# Antibody recognition of a plant CSD protein

The target is a CSD domain-containing protein from Viridiplantae.

Target sequence: MGENRMTGKVKWFDDQKGYGFISPDDGGDDLFVHQSSIRSEGFRSLADGEEVEYVVESSEGRPKAIEVTGPNGNPFMQDNFS

Starting antibody Fv, numbered sequentially along each chain: VH: EVQLVESGGGLVKPGGSLKLSCAASGFTFSDYDMSWVRQTPEKRLEWVAMIKYKGDKTYYPDSVKGRFTISRDNAKNTLYLQMSSLRSEDTAMYYCARDGIYFGFEYWGQGTLVTVSS VL: DIQMTQSPASQSASLGESVTITCLASQTVFFLLAWYQQKPGKSPQLLIYAADSLEDGVPSRFSGSGSGTKFSFKISSLQAEDFVSYYCQQSYLYPYTFGGGTKLEIK

The predicted pose of the binder on its target:
């Protein structure tokens, strides 16, 4: 497969503004993540410290996290609905 | 107290070179990303270079890429901008700024003037 | 590159009035927009980051709002020292880009 999925932990995520940052497990710079890049069947949010997988997109010279999922590529399903 | 003090500006002919310095104090310089921002005589603000806190990554807009080189010496708390192949449109006040990345430029120096003229 | 269109280019107002300055981005910058004040002969000073967060020490008469492509900056109850220039800046993508500025003048 050509995709390059990385692992990391959510540093923090602001549910109201819909963005946050992921700390890569490899020790690289924190990566911006917007709620539109979270793979979920419900409300798109991340919890502080949560383990995630993602792809790094570097378009226009600044890396960010896209296709963000839980471990093993699984979409977020938990607590996305009350 | 955070202070950023630029120096090295002056008058230079087109095609010439100049190296700017920015002395930093009042914070742990090696923890912070840094940028150069210039202001033209028409008062337009333009970002011109950024360097990561470790000095391992640099970024430039196309207008200066290949002509300007940002660098830092964390042991001396100093930021640099090497400018070459200068053009009249590079005439500006050059500011050193602490780069908050997504959150703006928190601190700016007083600026140093670069004039590129025949 | 993300173009920032700031309006108006100049604005006259009286002490105690309120004014609003607008910035439009050519594509989404989410909430990643800053506002700066620049007094004559001085460097810019950060007032607002992340669209609506006040920098420490900035008076509460300054406020910001908006997201995506449209942002507003408001000064309530104008003071004499507020009649200076203001700039927006997106910080989402390189190159960082600034609005063209707004000069605020006393009537």
């Amino acid at each position: 497969m050509g995709e390059n999925r990385m692992t990391g932990k959510v540093k923090w995520f602001d549910d109201q503004k819909g963005y946050g940052f992921i700390s890569p497990d490899d020790g690289g710079d924190d990566l911006f993540v917007h709620q539109s890049s979270i793979r979920s069947e419900g409300f798109r949010s991340l919890a502080d410290g949560e383990e995630v997988e993602y792809v790094v997109e570097s378009s226009e010279g600044r890396p960010k996290a896209i296709e963000v999922t839980g471990p093993n590529g699984n979409p977020f399903m938990q607590d996305n609905f009350s | 107290e955070v202070q950023l003090v630029e120096s090295g500006g002056g008058l230079v002919k087109p095609g010439g070179s100049l190296k700017l310095s920015c002395a930093a104090s009042g914070f742990t310089f090696s923890d912070y990303d840094m940028s150069w921002v210039r202001q033209t005589p028409e008062k337009r603000l333009e970002w011109v270079a950024m360097i990561k806190y470790k000095g391992d990554k640099t970024y430039y807009p196309d207008s200066v890429k290949g002509r300007f080189t940002i660098s830092r010496d964390n042991a001396k708390n100093t930021l640099y901008l090497q400018m070459s192949s200068l053009r009249s449109e590079d005439t500006a006040m050059y500011y050193c700024a602490r780069d908050g990345i997504y959150f703006g430029f928190e601190y700016w120096g007083q600026g140093t003037l670069v004039t590129v003229s025949s | 590159d993300i173009q920032m269109t700031q309006s108006p280019a100049s604005q006259s107002a009286s002490l105690g009035e309120s004014v609003t300055i607008t910035c439009l981005a050519s594509q989404t910058v989410f909430f990643l927009l800053a506002w700066y004040q620049q007094k004559p002969g001085k460097s810019p000073q950060l007032l607002i980051y992340a669209a609506d967060s006040l920098e420490d020490g900035v008076p509460s008469r300054f406020s910001g709002s908006g997201s995506g492509t449209k942002f507003s900056f408001k000064i309530s109850s104008l003071q004499a020292e507020d009649f200076v220039s203001y700039y927006c800046q997106q910080s989402y993508l390189y190159p960082y880009t600034f609005g063209g500025g707004t000069k605020l003048e006393i009537k």

All structures and binding effects described here are predictions that await experimental testing.

## 1. Light-chain positions 50 and 53

Changing light-chain alanine 50 to glutamate and serine 53 to aspartate improves the modelled interface. Both CDR-L2 carboxylates form salt bridges with target Lys17, previously held by the backbone of Ala50 and grazed by Ser53. Glu50 keeps that backbone hydrogen bond and adds one to target Tyr19. Charge complementarity probably explains the gain, and this mutant becomes the current lead.

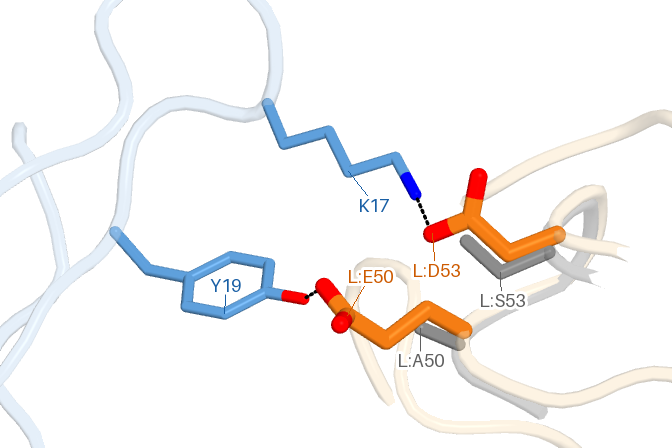
Light-chain alanine 50 to glutamate and serine 53 to aspartate beside target Lys17 and Tyr19, with old side chains gray, new ones orange and target residues blue. These views use one predicted model apiece and draw its polar contacts as dashes; the text goes by what most predictions agree on, which may be fewer bonds.

## 2. Light-chain positions 32 and 93

With light-chain leucine 32 to glutamine and leucine 93 to serine, the modelled interface deteriorates. In CDR-L1, Leu32 rests against target Tyr19 and Phe32, whereas glutamine keeps only Tyr19. In CDR-L3, serine merely brushes target Glu60, which leucine lay against. Reduced nonpolar packing may be costly in this pose.

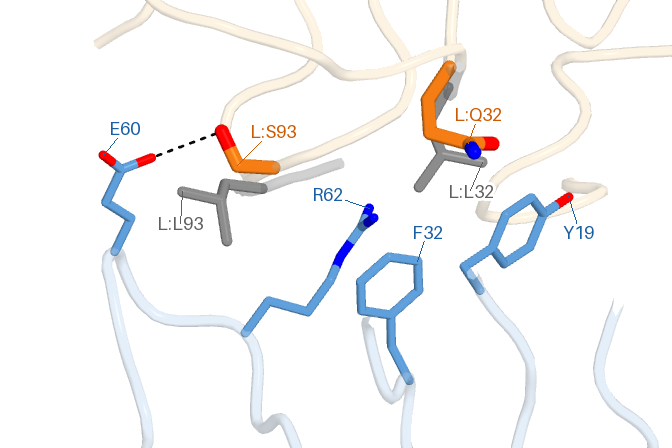
Light-chain leucine 32 to glutamine and leucine 93 to serine, with target Tyr19, Phe32, Glu60 and Arg62.

## 3. Heavy-chain position 53, light-chain 32 and 94

Heavy-chain tyrosine 53 to lysine, with light-chain leucine 32 to glutamine and tyrosine 94 to phenylalanine, also makes the modelled interface deteriorate. Neither residue at 53 holds the target, and Phe94 preserves the contacts with target Gly61 and Arg62. Suspicion falls on Gln32: it loses target Phe32, and neighboring light-chain Phe30 and Phe31 shed aromatic contacts too.

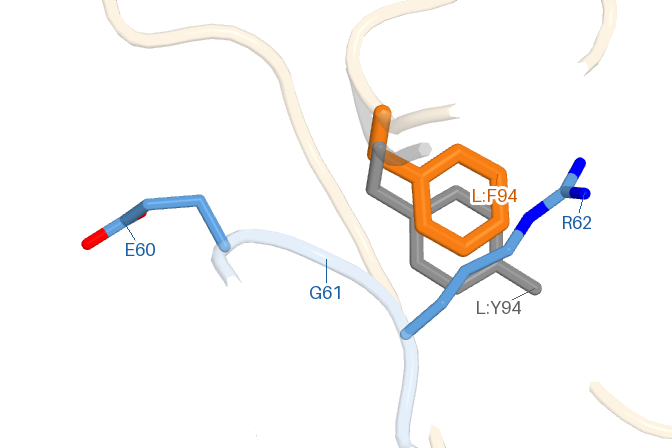
Light-chain tyrosine 94 to phenylalanine, with target Glu60, Gly61 and Arg62.

## 4. Heavy-chain position 59, light-chain 32

The next mutant pairs heavy-chain tyrosine 59 to arginine with light-chain leucine 32 to glutamine, and the modelled interface deteriorates sharply. No reliable binding mode is predicted, so new contacts cannot be read. In the current lead, Tyr59 of CDR-H2 only skims target Gly61, which does little to explain so large a loss.

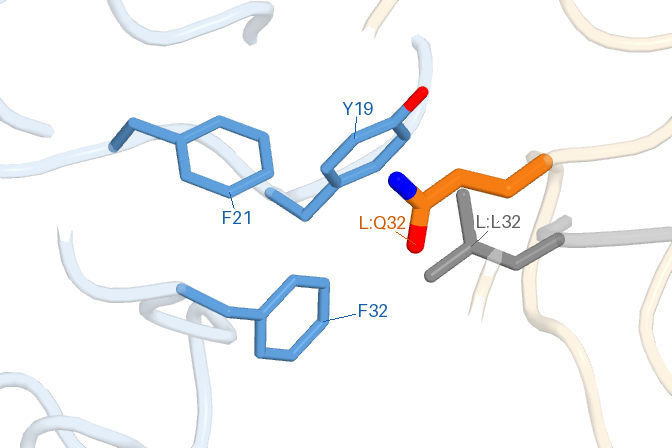
Light-chain leucine 32 to glutamine, with target Tyr19, Phe21 and Phe32.

## 5. Light-chain positions 32 and 94

When light-chain leucine 32 to glutamine accompanies only tyrosine 94 to phenylalanine, the modelled interface deteriorates. Gln32 hydrogen-bonds to target Tyr19 but again gives up target Phe32, while Phe94 retains target Arg62 and loses Gly61. The new polar bond apparently cannot repay the lost packing here.

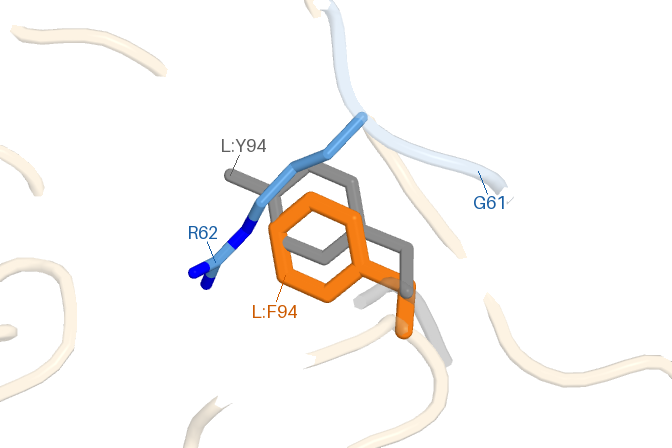
Light-chain tyrosine 94 to phenylalanine, with target Gly61 and Arg62.

## 6. Heavy-chain position 101, light-chain 32

Heavy-chain isoleucine 101 to serine plus light-chain leucine 32 to arginine brings a large deterioration in the modelled interface, leaving the pose uncertain. Ile101 of CDR-H3 had only marginal contact with target Arg62. Arginine may be too long and charged for the space Leu32 fills against target Tyr19 and Phe32, but the substitutions are not tested separately.

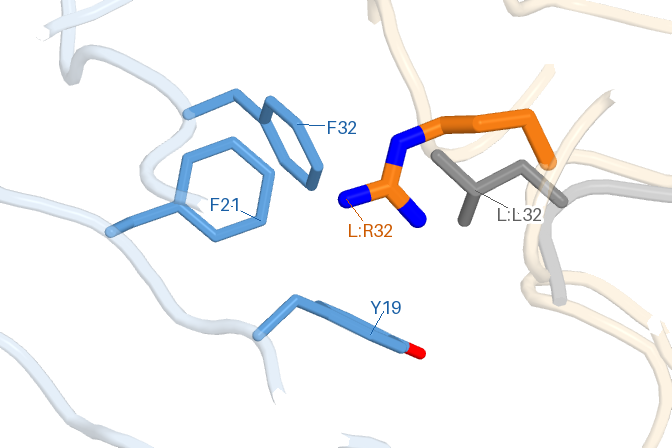
Light-chain leucine 32 to arginine, with target Tyr19, Phe21 and Phe32.

## 7. Heavy-chain position 102, light-chain 94

After heavy-chain tyrosine 102 to isoleucine and light-chain tyrosine 94 to asparagine, the modelled interface deteriorates severely, with no dependable placement of the antibody. Tyr102 had met target Phe21, Phe32 and Arg62, and Tyr94 had met Gly61 and Arg62. Flat rings suit both aromatic and arginine partners, so removing the pair plausibly undermines this pose.

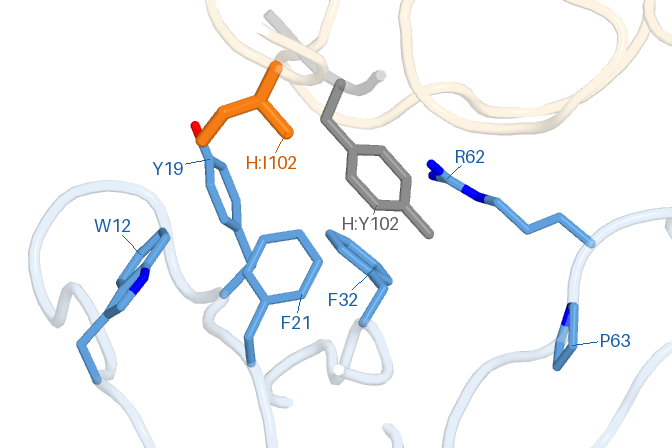
Heavy-chain tyrosine 102 to isoleucine, with target Trp12, Tyr19, Phe21, Phe32, Arg62 and Pro63.

## 8. Heavy-chain position 59, light-chain 32 and 94

Combining heavy-chain tyrosine 59 to arginine with light-chain leucine 32 to glutamine and tyrosine 94 to phenylalanine makes the modelled interface deteriorate greatly. Again the docking is unresolved. Mutant 5 differs only in retaining Tyr59 and suffers less, which suggests that arginine is harmful in this background.

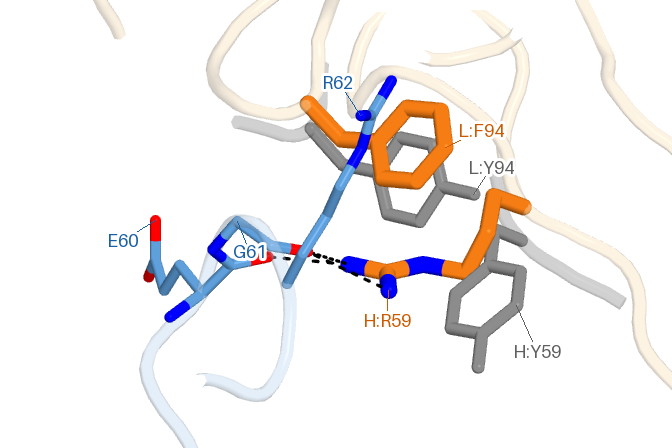
Light-chain tyrosine 94 to phenylalanine and heavy-chain tyrosine 59 to arginine, with target Glu60, Gly61 and Arg62.

## 9. Heavy-chain position 104, light-chain 93

With heavy-chain glycine 104 to glutamate and light-chain leucine 93 to serine, the modelled interface improves greatly. The antibody shifts on the target. Heavy-chain Tyr102 leaves target Phe21, Phe32 and Arg62, while heavy-chain Lys52 gains a salt bridge to target Asp30, Tyr59 reaches Asp29, and Ile101 forms a backbone hydrogen bond to Trp12.

Like the glycine before it, Glu104 has no lasting target contact, and Ser93 trades leucine's packing against target Glu60 for glancing contacts. The benefit therefore seems indirect, perhaps through altered loop shape. Both substitutions enter the current lead.

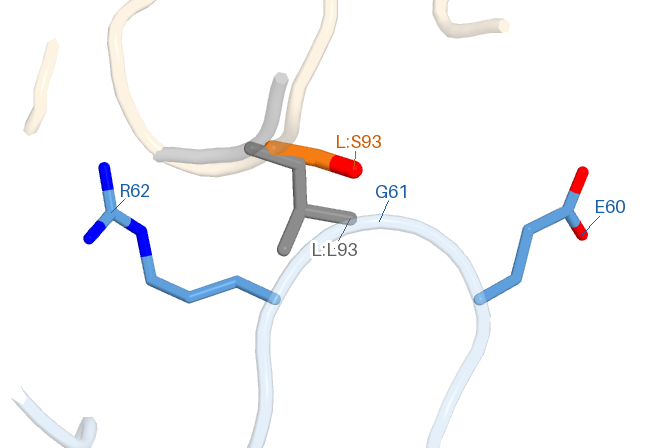
Light-chain leucine 93 to serine near target Glu60, Gly61 and Arg62, with the old binder laid onto the new pose.

## 10. Heavy-chain positions 59 and 102, light-chain 32

Heavy-chain tyrosine 59 to arginine and tyrosine 102 to lysine, together with light-chain leucine 32 to glutamine, improve the modelled interface. Where Tyr59 simply leaned on target Asp29, arginine forms a salt bridge and also hydrogen-bonds to the target Glu60 backbone. Heavy-chain Lys57 replaces Lys52 in pairing with Asp29, and heavy-chain Asp56 bonds to the target Gly28 backbone.

Lys102 keeps tyrosine's contact with target Trp12. Gln32 keeps leucine's present partners, target Tyr19 and Phe21, and hydrogen-bonds to Tyr19. The shifted pose probably explains why Arg59 and Gln32 are now accommodated. All three substitutions pass into the current lead.

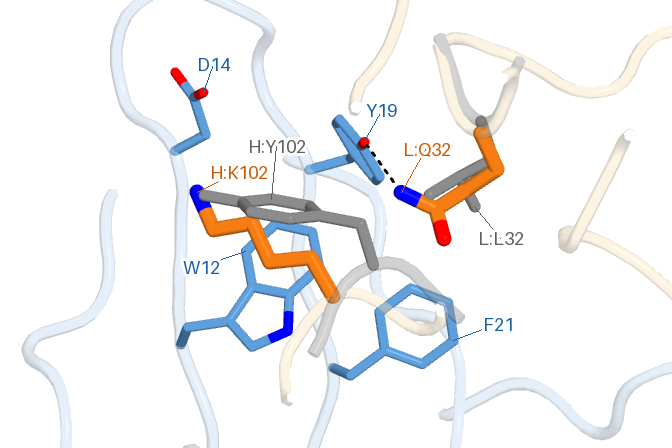
Light-chain leucine 32 to glutamine and heavy-chain tyrosine 102 to lysine, with target Trp12, Asp14, Tyr19 and Phe21.

## 11. Light-chain positions 93 and 96

Returning light-chain serine 93 to leucine while changing tyrosine 96 to tryptophan causes the modelled interface to deteriorate markedly. Leu93 extends serine's contact with target Gly61 to Arg62, but Trp96 loses tyrosine's hydrogen bond to Arg62. Heavy-chain bonds to the target Gly28 and Glu60 backbones also disappear, suggesting that extra bulk in CDR-L3 disturbs the wider fit.

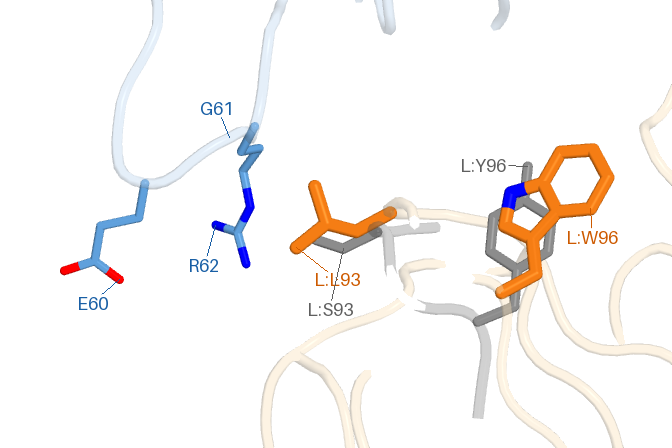
Light-chain serine 93 to leucine and tyrosine 96 to tryptophan, with target Glu60, Gly61 and Arg62.

## 12. Heavy-chain positions 56 and 99, light-chain 94

This mutant carries heavy-chain aspartate 56 to asparagine and aspartate 99 to asparagine, plus light-chain tyrosine 94 to phenylalanine; its modelled interface deteriorates. Asn56 bonds to the backbone of target Gly27 instead of Gly28, and heavy-chain Arg59 releases the target Glu60 backbone. Position 99 still has no stable target partner, and Phe94 keeps its hold on target Gly61. These modest changes identify no single cause.

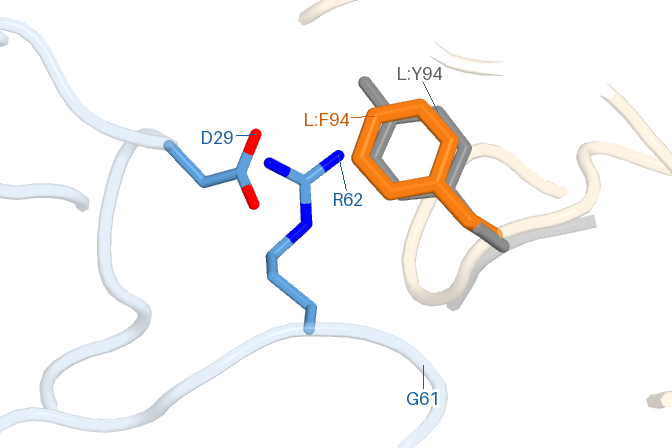
Light-chain tyrosine 94 to phenylalanine, with target Asp29, Gly61 and Arg62.

## 13. Heavy-chain position 103, light-chain 31 and 94

Changing heavy-chain phenylalanine 103 to histidine, light-chain phenylalanine 31 to histidine and light-chain tyrosine 94 to histidine produces a steep deterioration of the modelled interface. His103 still meets target Phe21 and Asp30, even hydrogen-bonding to the latter, and His31 retains target Lys17 and Tyr19. His94, however, loses both packing and backbone bonding with target Gly61, and CDR-H2 contacts fall away. Smaller, more polar rings may fill these sites less well.

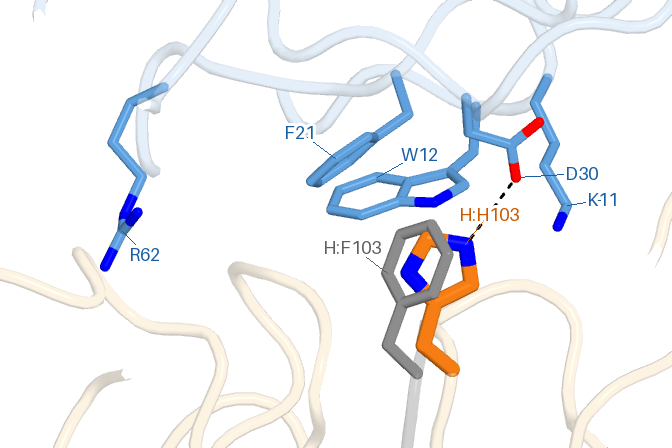
Heavy-chain phenylalanine 103 to histidine, with target Lys11, Trp12, Phe21, Asp30 and Arg62.

## 14. Light-chain positions 50 and 94

The modelled interface deteriorates on reverting light-chain glutamate 50 to alanine alongside tyrosine 94 to phenylalanine. Alanine keeps the backbone bond to target Lys17 but loses packing against Trp12, Lys17 and Tyr19 and the hydrogen bond to Tyr19. Phe94 moves from target Gly61 to Arg62. Relieving glutamate's possible repulsion from target Asp14 appears insufficient compensation.

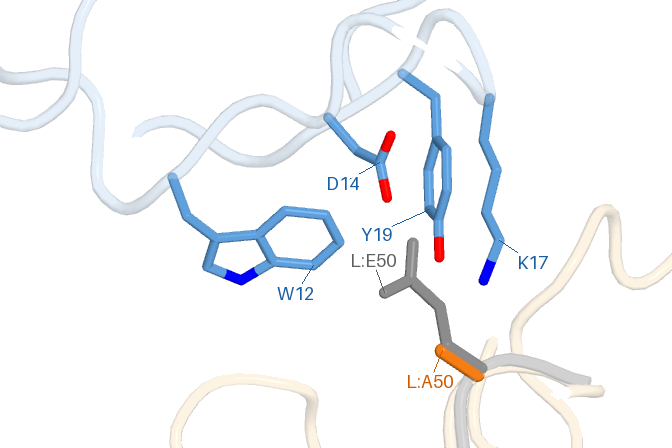
Light-chain glutamate 50 to alanine, with target Trp12, Asp14, Lys17 and Tyr19.

## 15. Heavy-chain position 101, light-chain 92 and 96

With heavy-chain isoleucine 101 to leucine, light-chain tyrosine 92 to leucine and light-chain tyrosine 96 to histidine, the modelled interface deteriorates. Leu101 preserves the contacts with target Lys11 and Trp12. Leu92 adds target Phe21 to its contact with Phe32, but its backbone bond to Arg62 is gone, as is the hydrogen bond from position 96. A looser grip on Arg62 is a likely contributor.

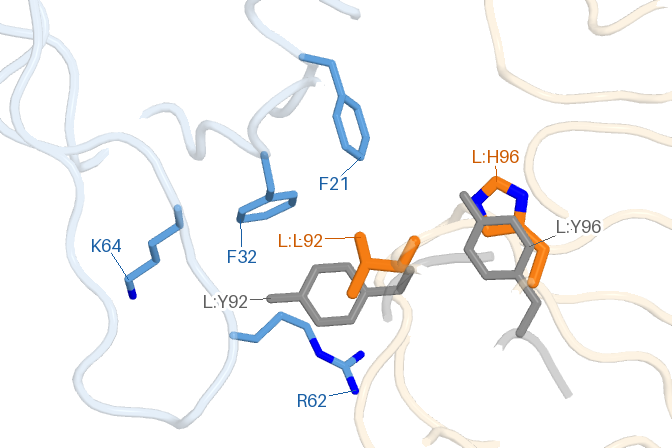
Light-chain tyrosine 92 to leucine and tyrosine 96 to histidine, with target Phe21, Phe32, Arg62 and Lys64.

## What the target favors

Mutant 10 is the best design overall, with a confidently predicted interface far improved over the start. It carries heavy-chain Arg59, Lys102 and Glu104 and light-chain Gln32, Glu50, Asp53 and Ser93.

Final sequence: VH: EVQLVESGGGLVKPGGSLKLSCAASGFTFSDYDMSWVRQTPEKRLEWVAMIKYKGDKTRYPDSVKGRFTISRDNAKNTLYLQMSSLRSEDTAMYYCARDGIKFEFEYWGQGTLVTVSS VL: DIQMTQSPASQSASLGESVTITCLASQTVFFQLAWYQQKPGKSPQLLIYEADDLEDGVPSRFSGSGSGTKFSFKISSLQAEDFVSYYCQQSYSYPYTFGGGTKLEIK

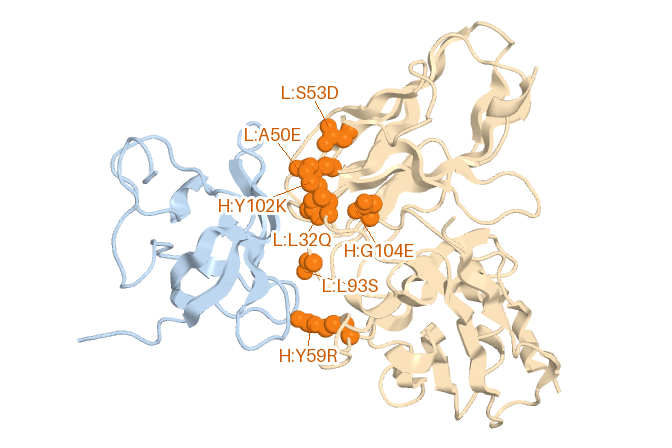
The final complex, with the target pale blue, the binder pale orange and side chains that differ from the start as orange spheres.

The predictions favor opposite charges at the target's charged loops: acidic light-chain residues 50, 52 and 53 around Lys17, and basic heavy-chain residues 52, 57 and 59 facing Asp29 and Asp30. The target's aromatic face of Trp12, Tyr19, Phe21 and Phe32 suits large, mostly nonpolar partners, notably heavy-chain Ile101 and Phe103 and light-chain Phe30, Phe31 and Tyr92. Along target Gly61 and Arg62, the preferred light-chain arrangement is a small serine at 93 with tyrosines at 92, 94 and 96.

The models discourage replacing those tyrosines or exchanging the interface phenylalanines for histidine, although such substitutions are only tested in combination. They also caution against transferring substitutions between poses: heavy-chain Arg59 and light-chain Gln32 belong to a favored design only after the antibody has shifted, with target Asp29 within reach of position 59.